Biochemist: We are redesigning a 73-residue minibinder against an AraC effector-binding domain-containing protein from Bacteroidota. The sequence shown may be one domain of it.
Target sequence: MKKLSSIESFNIIGISVRTINSGGQAGIDIKKLWDKWFSENCSSKISNKMNDDIINLYTDYDSDEYGYYTTIVGNKVTDLESIPEGFVGKYIPATNYEKFISKGKLPECVLNTWETIWKSKNNRIYIADFDVYRLEEMNPENAIVETFVSVI
Starting binder: SLNPVSAFLSALGGDYELRLKKEEKVSETMKRIRIIFIHEGKEFTIEVEAKINDKNDLISKVYQAAKKVLESQ

Here is the predicted structure of the unmutated complex.
């Protein structure tokens, strides 16, 4: 399901990796990032979370989905005043997004959504794109994940 | 509920089932949870201590324990 949304500015604190989609590199790097997130209990080190939802943010693009970009796994926070060692903080300005909904088994349902995004003609601006994993509503056999891509 | 834990454990590969066996409060902020973890038909018992009302802590603790038993295979 696609919907246009205007989202106010927000802050995220998390762990990051610089990656690229070509050659399967992003799949490797992002999988390792999520493994680190849980293996090191990274969320417990963030002191000012606004909620428990996990955000997978894509930002700092060199160009588009064919260039290098930064991936962050983290939590939405009230401010960037206290960033733990080895973590990053990112301010995302208010902008417009196209919203997509993934339903199904993780990680495939989210990957299918991104394939649709990459194959479509769109007005993406590559300021920030992100997946939202709402833990309160998570179902292992039928996960629901919202994806937002920044657009004009 | 163990649903969020089950969803993220799929990243470890294979089919999973989690059954809550016992949950007990061990302090004002901590609980002890015993879980039957079934992976590819094999049954394991996992026990973790996690913060009450903190879903991220619970997922992380169970993820780590599940990963450990699978690595010992």
């Amino acid at each position: 399901m696609k919907k246009l949304s205007s989202i106010e500015s927000f802050n995220i604190i998390g762990i990051s990796v610089r990656t690229i989609n070509s050659g399967g590199q992003a799949g490797i790097d992002i999988k390792k990032l999520w493994d680190k997130w849980f293996s090191e209990n990274c969320s417990s080190k963030i002191s000012n979370k606004m909620n428990d939802d996990i955000i997978n943010l894509y930002t700092d693009y060199d160009s588009d989905e064919y260039g290098y970009y930064t991936t962050i796994v983290g939590n939405k926070v009230t401010d960037l005043e206290s960033i733990p060692e080895g973590f990053v903080g990112k301010y995302i300005p208010a902008t417009n997004y196209e919203k997509f909904i993934s339903k199904g088994k993780l990680p495939e349902c989210v990957l299918n959504t991104w394939e649709t995004i990459w194959k479509s003609k769109n007005n993406r601006i590559y300021i920030a794109d992100f997946d939202v994993y709402r833990l309160e509503e998570m179902n292992p056999e039928n996960a629901i994940v919202e994806t937002f891509v920044s657009v004009i | 509920s163990l649903n969020p834990v089950s969803a993220f454990l799929s990243a470890l590969g294979g089919d999973y089932e989690l059954r809550l066996k016992k949950e007990e409060k061990v302090s004002e902020t901590m609980k002890r949870i015993r879980i039957i973890f079934i992976h590819e038909g094999k049954e394991f018992t996992i026990e973790v201590e996690a913060k009450i009302n903190d879903k991220n802590d619970l997922i992380s603790k169970v993820y780590q324990a599940a990963k450990k038993v699978l690595e010992s295979q």
What does the site look like?

Structural biologist: The target offers a greasy patch built from Trp34, Phe38, Ile54, Tyr133 and Leu135, edged by polar and acidic residues such as Asp35, Asn41 and Asp52. A loop with Met138, Asn139 and Pro140 lies to one side. The binder covers this with two helices: helix 1 places Phe8 in the greasy patch, and helix 2 brings Asp57, Ser60, Tyr63 and Lys67 to the polar edge. Everything we discuss, structures and outcomes alike, is a computer prediction; nothing has been measured.

Biochemist: The first candidate changes Asn56→Gln, Asp57→Ile and Lys61→Trp on helix 2. Asn56 packs on the target's Ser43 and hydrogen-bonds to the backbone of Asp52, Asp57 hydrogen-bonds to Asn41, and Lys61 lies just within reach of Asn41. Which is predicted to bind more strongly, this or the baseline?

Structural biologist: The baseline, by a wide predicted margin, so it stays. The variant's modelled placement is too uncertain to read new contacts. One likely factor is that Ile57 cannot hydrogen-bond to Asn41, but the three changes can't be separated.

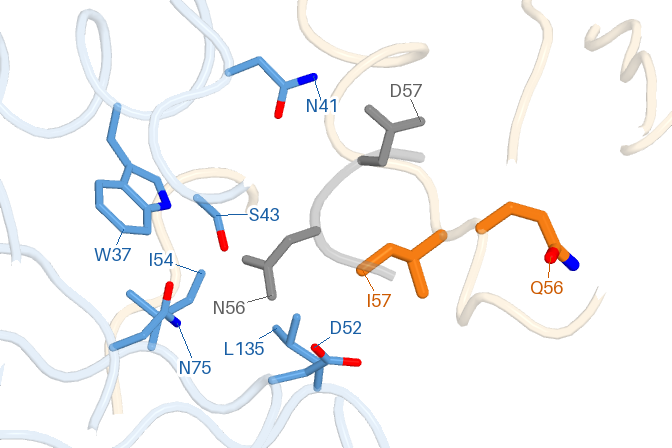
Asn56→Gln and Asp57→Ile, laid onto the earlier design's pose near the target's Asn41, Ser43 and Asp52; old side chains are gray, new ones orange and target residues blue. The close-ups each come from a single predicted structure, whose polar contacts are dashed; some don't hold up in repeat predictions, and the text doesn't count them.

Biochemist: Next, Ala7→Thr with Tyr63→Glu. Ala7 packs on the target's Met138 and Pro140; Tyr63 packs on Asp35 and Phe38 and hydrogen-bonds to Asp35. Enhancing, reducing or neutral?

Structural biologist: Strongly affinity-reducing, by prediction; the baseline is kept. Again the model settles on no reliable placement. Glu63 would bring a negative charge towards the target's acidic Asp35, a plausible problem, though Thr7 may contribute.

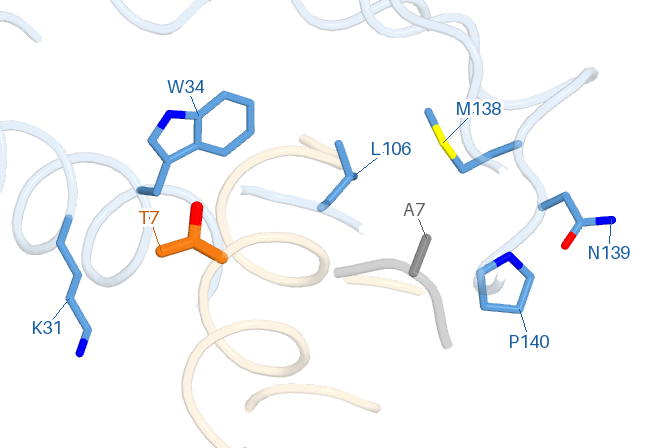
Ala7→Thr, laid onto the earlier design's pose beside the target's Met138, Asn139 and Pro140.

Biochemist: Now Asn3→Glu and Ser6→Gln on helix 1. Asn3 packs on the target's Asn139 and Pro140, Ser6 on Pro140. Is this worth synthesizing for tighter binding?

Structural biologist: Likely yes: it is predicted to bind better, and both changes carry forward. Glu3 and Gln6 still pack on Pro140, while Phe8 and Ala11 now also touch Leu106. Ser10 loses its hydrogen bond to the Leu106 backbone. Perhaps the longer Gln6 covers Pro140 more fully, but the pair was only tried together.

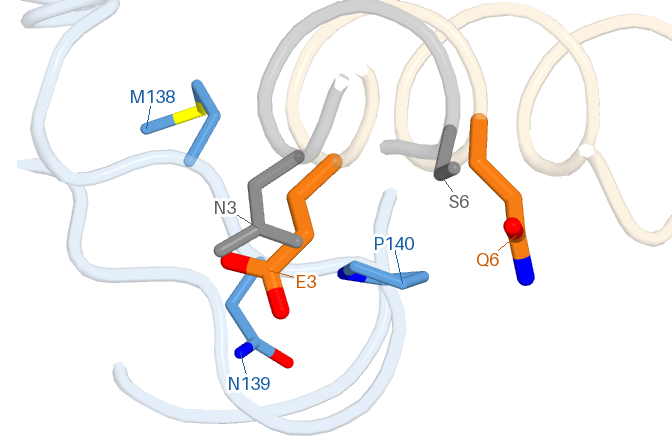
Asn3→Glu and Ser6→Gln near the target's Met138, Asn139 and Pro140.

Biochemist: On that new baseline, Pro4→Asn and Phe8→Leu. Pro4 packs on the target's Met138; Phe8 touches Trp34, Phe38, Ile54, Leu106, Tyr133, Leu135 and Met138. Does this damage binding?

Structural biologist: It does, severely, according to the prediction, and the baseline stands. Asn4 keeps Met138 and gains a hydrogen bond to the Leu135 backbone, but Leu8 retains only Met138. The smaller, non-aromatic side chain probably fills the greasy patch poorly.

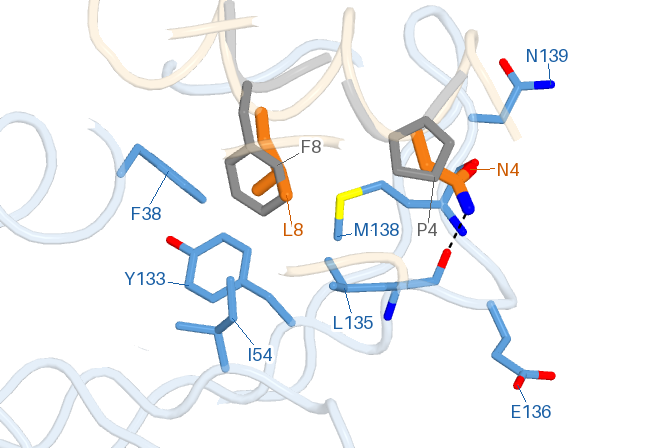
Phe8→Leu and Pro4→Asn near the target's Phe38, Ile54, Tyr133, Leu135 and Met138.

Biochemist: Then Pro4→Leu, Tyr63→Met and Gln64→Lys. Pro4 and Tyr63 have the contacts already described; Gln64 packs on the target's Ser39 and hydrogen-bonds to the backbone of Phe38 and Ser39. How does it rank against the baseline?

Structural biologist: Far below it in predicted binding, so nothing is adopted. Leu4 gains Leu135 alongside Met138, but Met63 keeps only Phe38 and Lys64 has little more than a brush with Ser39. Lost hydrogen bonding on helix 2 is a reasonable explanation, with no way to divide the blame.

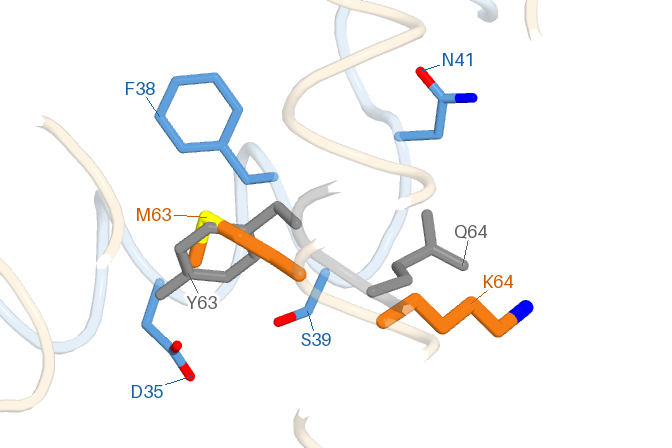
Tyr63→Met and Gln64→Lys near the target's Asp35, Phe38, Ser39 and Asn41.

Biochemist: Back to helix 1: Gln6→Asn and Ala7→Gly. Both old residues pack on the target's Pro140. How would you categorise this candidate?

Structural biologist: Affinity-reducing, and by a large predicted amount; Gln6 and Ala7 stay. Asn6 still packs on Pro140, but Gly7 makes only marginal contact and Phe8 loses Leu106. Glycine also tends to loosen a helix, which may matter here.

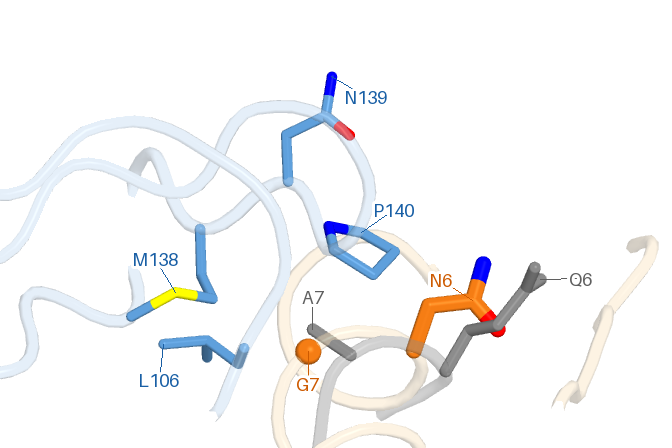
Ala7→Gly and Gln6→Asn near the target's Leu106, Met138 and Pro140.

Biochemist: Pro4→Arg, Phe8→Met and Asp57→Val come together next. They alter the Met138 contact, the aromatic in the greasy patch and the hydrogen bond to the target's Asn41. Worth making?

Structural biologist: No, it is predicted to bind far worse, and the baseline holds. There is no dependable placement from which to read contacts. Val57 cannot replace the hydrogen bond to Asn41, and Met8 gives up the aromatic ring; either could contribute.

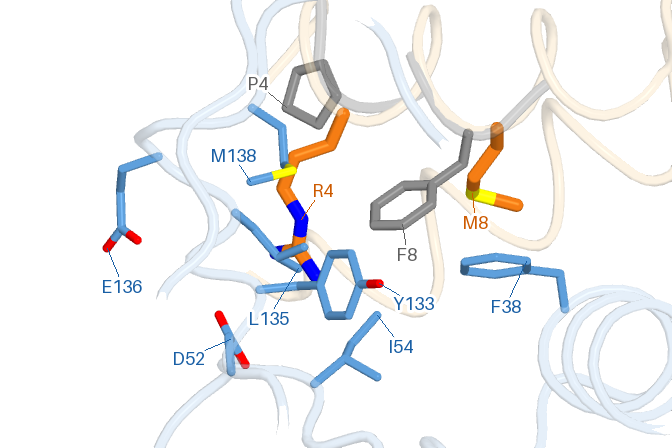
Phe8→Met and Pro4→Arg, laid onto the earlier design's pose near the target's Phe38, Ile54, Tyr133 and Met138.

Biochemist: Ser10→Trp on helix 1, with Ile46→Leu on a strand. Neither old residue has a steady contact with the target. Does the pair harm binding?

Structural biologist: It doesn't; predicted binding improves, and both changes join the baseline. Trp10 packs on the target's Lys31, Trp34, Leu106 and Pro107, whereas Leu46 still touches nothing there. The likely source is the broad aromatic surface of Trp10, though Leu46 was not tested apart.

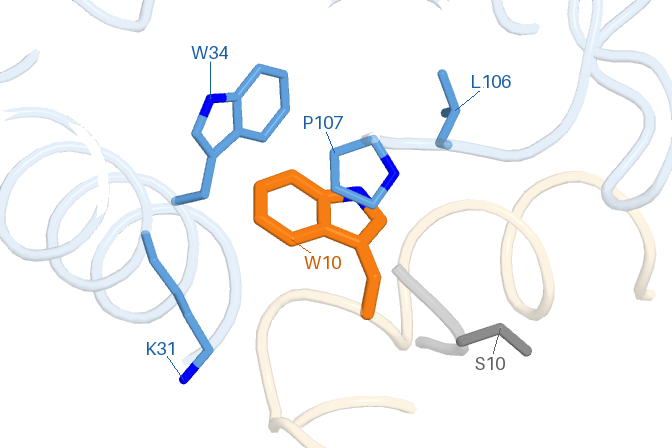
Ser10→Trp near the target's Lys31, Trp34, Leu106 and Pro107.

Biochemist: Glu3→Leu and Asp57→Gly now. Glu3 packs on the target's Pro140; Asp57 hydrogen-bonds to Asn41. Which ranks higher, variant or baseline?

Structural biologist: The baseline, far higher in predicted strength, so it remains. The binder shifts on the target: Leu3 only grazes Leu135 and Glu136, and Phe8 loses Trp34. Asn56 gains hydrogen bonds to Ser43 and Asp52, evidently without rescuing the design. Gly57 has no side chain to hydrogen-bond with Asn41, a possible cause.

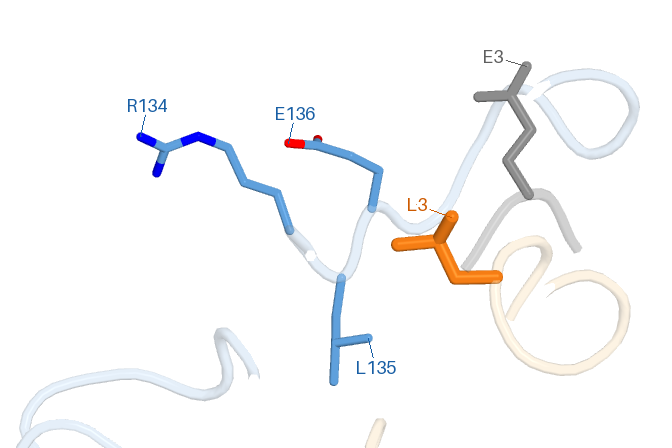
Glu3→Leu near the target's Arg134, Leu135 and Glu136, with the old binder laid onto the new pose.

Biochemist: Glu49→Asp, Lys55→Ile and Ser72→Ala. Only Lys55 touches the target, packing on Leu135 and Glu136 and forming a salt bridge with Glu136. What category?

Structural biologist: Affinity-neutral, as predicted; the baseline is left unchanged. Ile55 gives up the salt bridge but packs on Asp52 and Leu135. Greasy contact with Leu135 may offset the lost charge pairing. Positions 49 and 72 still make no steady contact.

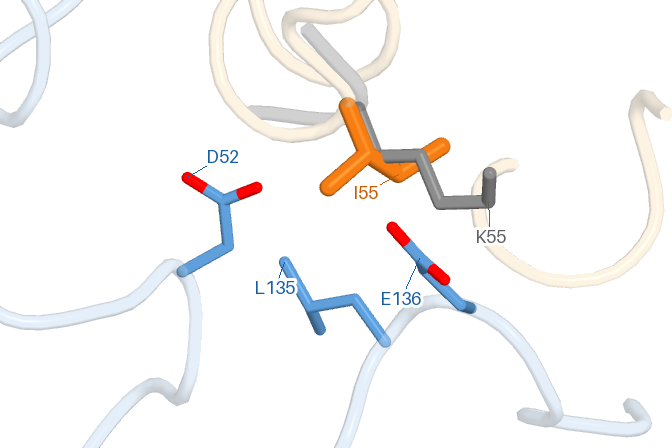
Lys55→Ile near the target's Asp52, Leu135 and Glu136.

Biochemist: Glu3→Lys with Tyr63→Asp. Glu3 packs on the target's Pro140, and Tyr63 packs on Asp35 and Phe38 with a hydrogen bond to Asp35. Would you make it?

Structural biologist: No; it is predicted to bind worse, and the baseline continues. Lys3 still packs on Pro140, but Asp63 is left at the margins of Phe38 and Ser39, and Trp10 exchanges Lys31 and Trp34 for Pro140. A negative charge at 63, near the target's Asp35, is a likely liability.

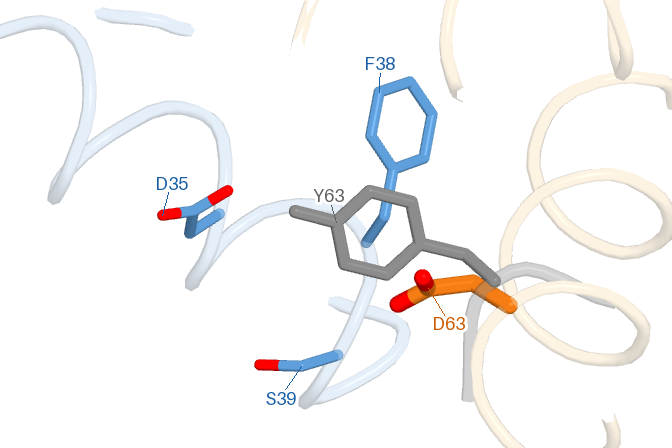
Tyr63→Asp near the target's Asp35, Phe38 and Ser39.

Biochemist: Asp57→Glu and Ser60→Asp. Asp57 hydrogen-bonds to the target's Asn41; Ser60 packs on Phe38 and Asn41 and hydrogen-bonds to Asn41 and the Phe38 backbone. Is binding damaged?

Structural biologist: Yes, badly, in the prediction, and neither change is kept. The modelled placement is unreliable, so contacts can't explain the result. Asp60 would set a charge against the greasy Phe38, which may hurt, but Glu57 is also in play.

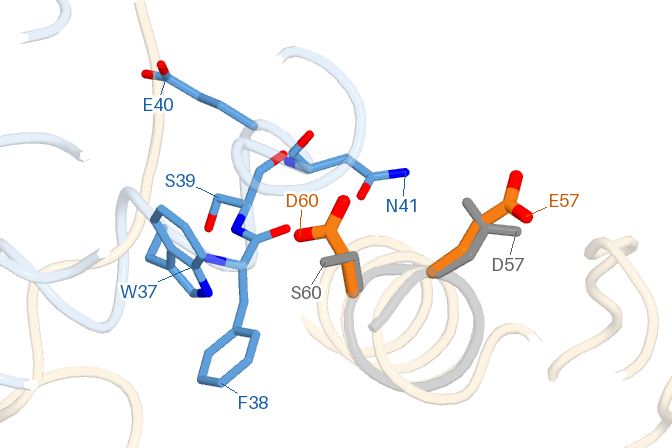
Ser60→Asp and Asp57→Glu, laid onto the earlier design's pose near the target's Phe38, Glu40 and Asn41.

Biochemist: Ala7→Gly, Gly13→Leu and Lys55→Asp. Ala7 packs on the target's Met138 and Pro140, Gly13 just reaches Lys31, and Lys55 has its Leu135 packing and Glu136 salt bridge. Stronger or weaker than the baseline?

Structural biologist: Much weaker, by prediction; the baseline survives. Gly7 has only faint contacts, Leu13 has none that last, and Asp55 keeps Leu135 without the salt bridge. Asp55 carries the same charge as Glu136, one possible penalty among three changes.

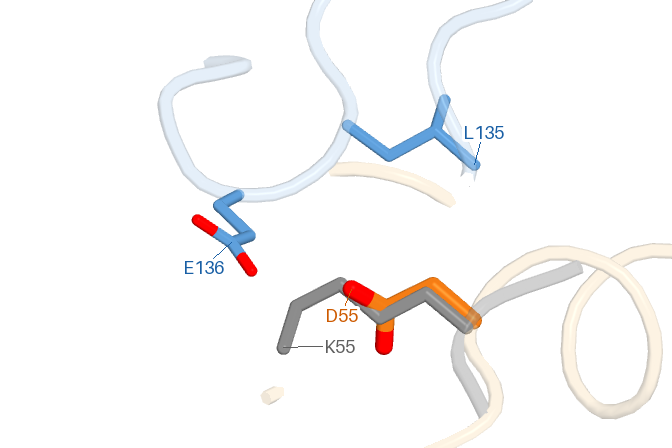
Lys55→Asp near the target's Leu135 and Glu136.

Biochemist: Glu3→Leu, Lys55→Ser and Ile59→Val. Ile59 packs on the target's Phe38 and Leu135; the other two contact Pro140 and the Leu135–Glu136 stretch, as before. Enhancing, reducing or neutral?

Structural biologist: Affinity-reducing in the prediction, so the baseline stays. Leu3 hardly reaches Pro140, Ser55 keeps Leu135 but not the salt bridge, and Val59 keeps Phe38 but not Leu135. Smaller side chains at 55 and 59 plausibly cover less surface.

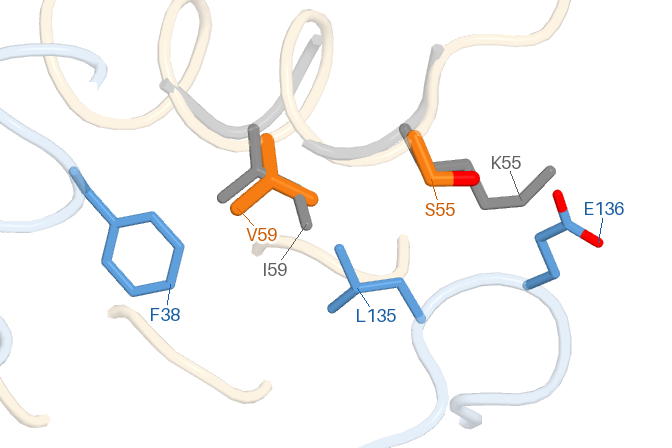
Lys55→Ser and Ile59→Val near the target's Phe38, Leu135 and Glu136.

Biochemist: Glu3→Arg with Ser60→Asp. Glu3 packs on the target's Pro140; Ser60 holds Phe38 and Asn41. Is it a sensible one to synthesize?

Structural biologist: Probably not: predicted binding is far worse, and the baseline is retained. No trustworthy placement emerges. A charge beside Phe38 is again a possible reason, but this pair alone can't separate Asp60 from Arg3.

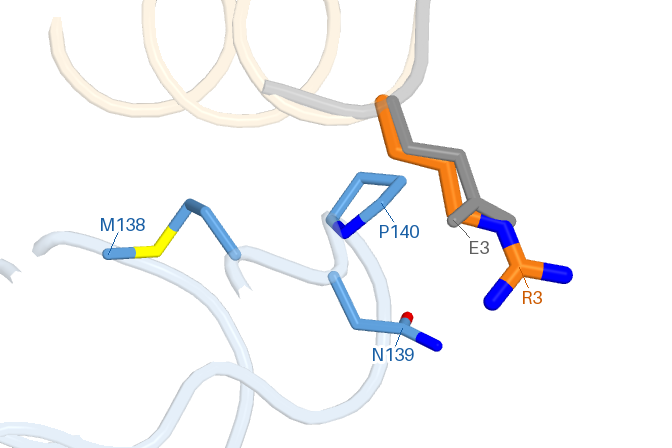
Glu3→Arg, laid onto the earlier design's pose near the target's Met138, Asn139 and Pro140.

Biochemist: Glu3→Arg again, this time with Phe8→Tyr. Phe8 packs on the target's Trp34, Phe38, Leu106, Tyr133, Leu135 and Met138. Does the pair damage binding?

Structural biologist: It doesn't; predicted binding is about the same, and the baseline is not replaced. Arg3 keeps Pro140 and gains a salt bridge with Glu141. Tyr8 keeps every listed contact except Leu106, probably because it is still aromatic. Since Arg3 is tolerated here, suspicion in the previous candidate leans towards Asp60.

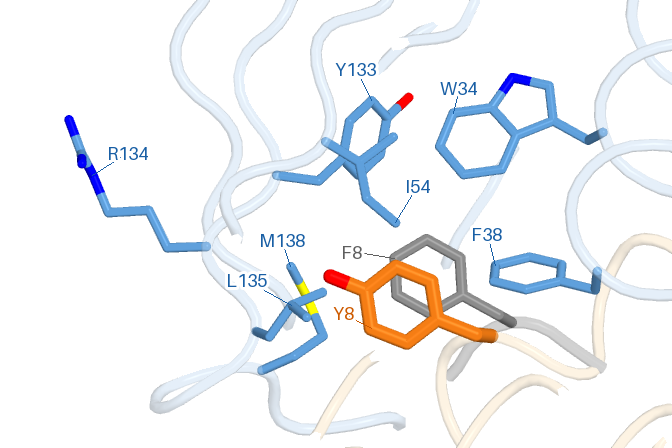
Phe8→Tyr near the target's Trp34, Phe38, Tyr133, Leu135 and Met138.

Biochemist: Ile59→Val and Tyr63→Phe. Ile59 packs on the target's Phe38 and Leu135; Tyr63 packs on Asp35 and Phe38 and hydrogen-bonds to Asp35. Where does it rank?

Structural biologist: Below the baseline in predicted strength, so both old residues remain. Val59 loses Leu135. Phe63 keeps its packing but lacks the hydroxyl needed to hydrogen-bond with Asp35. Both losses fit the result.

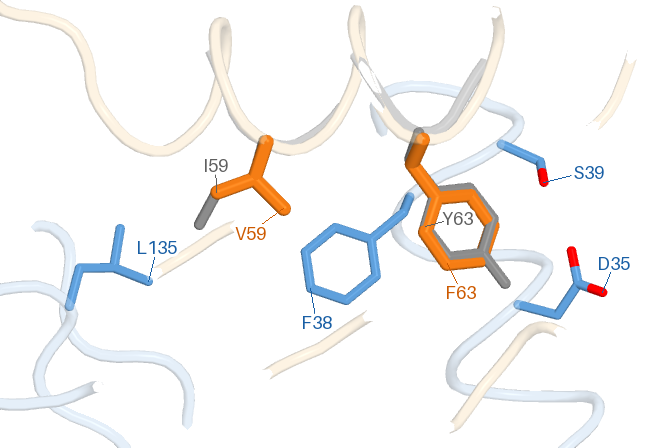
Tyr63→Phe and Ile59→Val near the target's Asp35, Phe38 and Leu135.

Biochemist: Ala11→Val, Asn53→Gly and Lys55→Ile. Ala11 packs on the target's Trp34, Asn53 has no steady contact, and Lys55 packs on Leu135 and Glu136 with its salt bridge. Your category?

Structural biologist: Affinity-enhancing, by prediction, and all three changes are adopted. Val11 packs on Trp34 and Asp35, and Ile55 on Asp52 and Leu135. Trp10 loses Lys31 and Trp34. The larger greasy side chain at 11 may help, but Gly53 and Ile55 came with it, so the credit is shared.

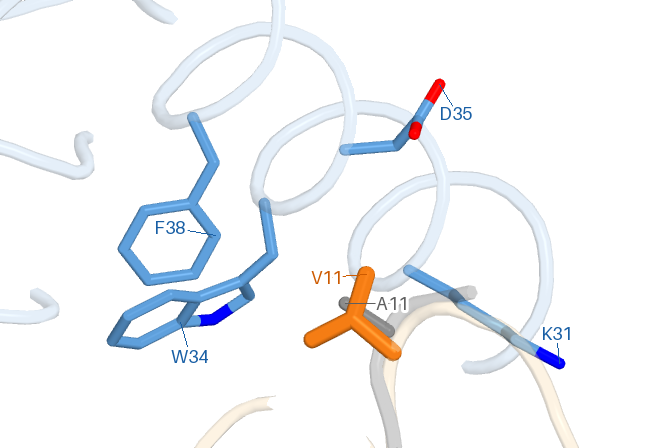
Ala11→Val near the target's Lys31, Trp34, Asp35 and Phe38.

Biochemist: So which design is the overall best?

Structural biologist: This last baseline, predicted to bind far more strongly than the start. It carries Glu3, Gln6, Trp10, Val11, Leu46, Gly53 and Ile55.
Final binder: SLEPVQAFLWVLGGDYELRLKKEEKVSETMKRIRIIFIHEGKEFTLEVEAKIGDINDLISKVYQAAKKVLESQ

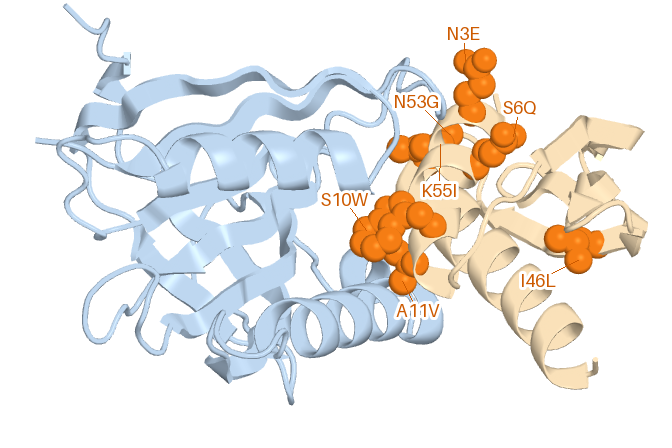
The whole final complex, with the target pale blue, the binder pale orange and the side chains that differ from the start as orange spheres.

Biochemist: What does this target want from a binder?

Structural biologist: The predictions favor an aromatic at 8 for the greasy patch: Phe, with Tyr tolerated, while Leu and Met appear only in losing combinations. Nearby, they favor Trp at 10 against Leu106 and Pro107, and Val at 11 against Trp34. Small Ala7 and Pro4 suit the Met138 side; every candidate replacing either fared far worse, always with other changes present. Gln6 packs on Pro140, and position 3 seems to accept either charge.

On helix 2, keep Asp57 and Ser60 for Asn41, Tyr63 for Asp35 and Phe38, and Gln64 for the backbone of Phe38 and Ser39. Lys67, never varied, pairs with Asp35. Ile59 looks better than Val, and Ile55 is acceptable without the salt bridge.

Avoid acids at 63, close to Asp35, and probably at 60. Also avoid greasy replacements at 57 and glycine at 7. Most of these warnings come from combined changes, so they are leads to test singly, not settled rules.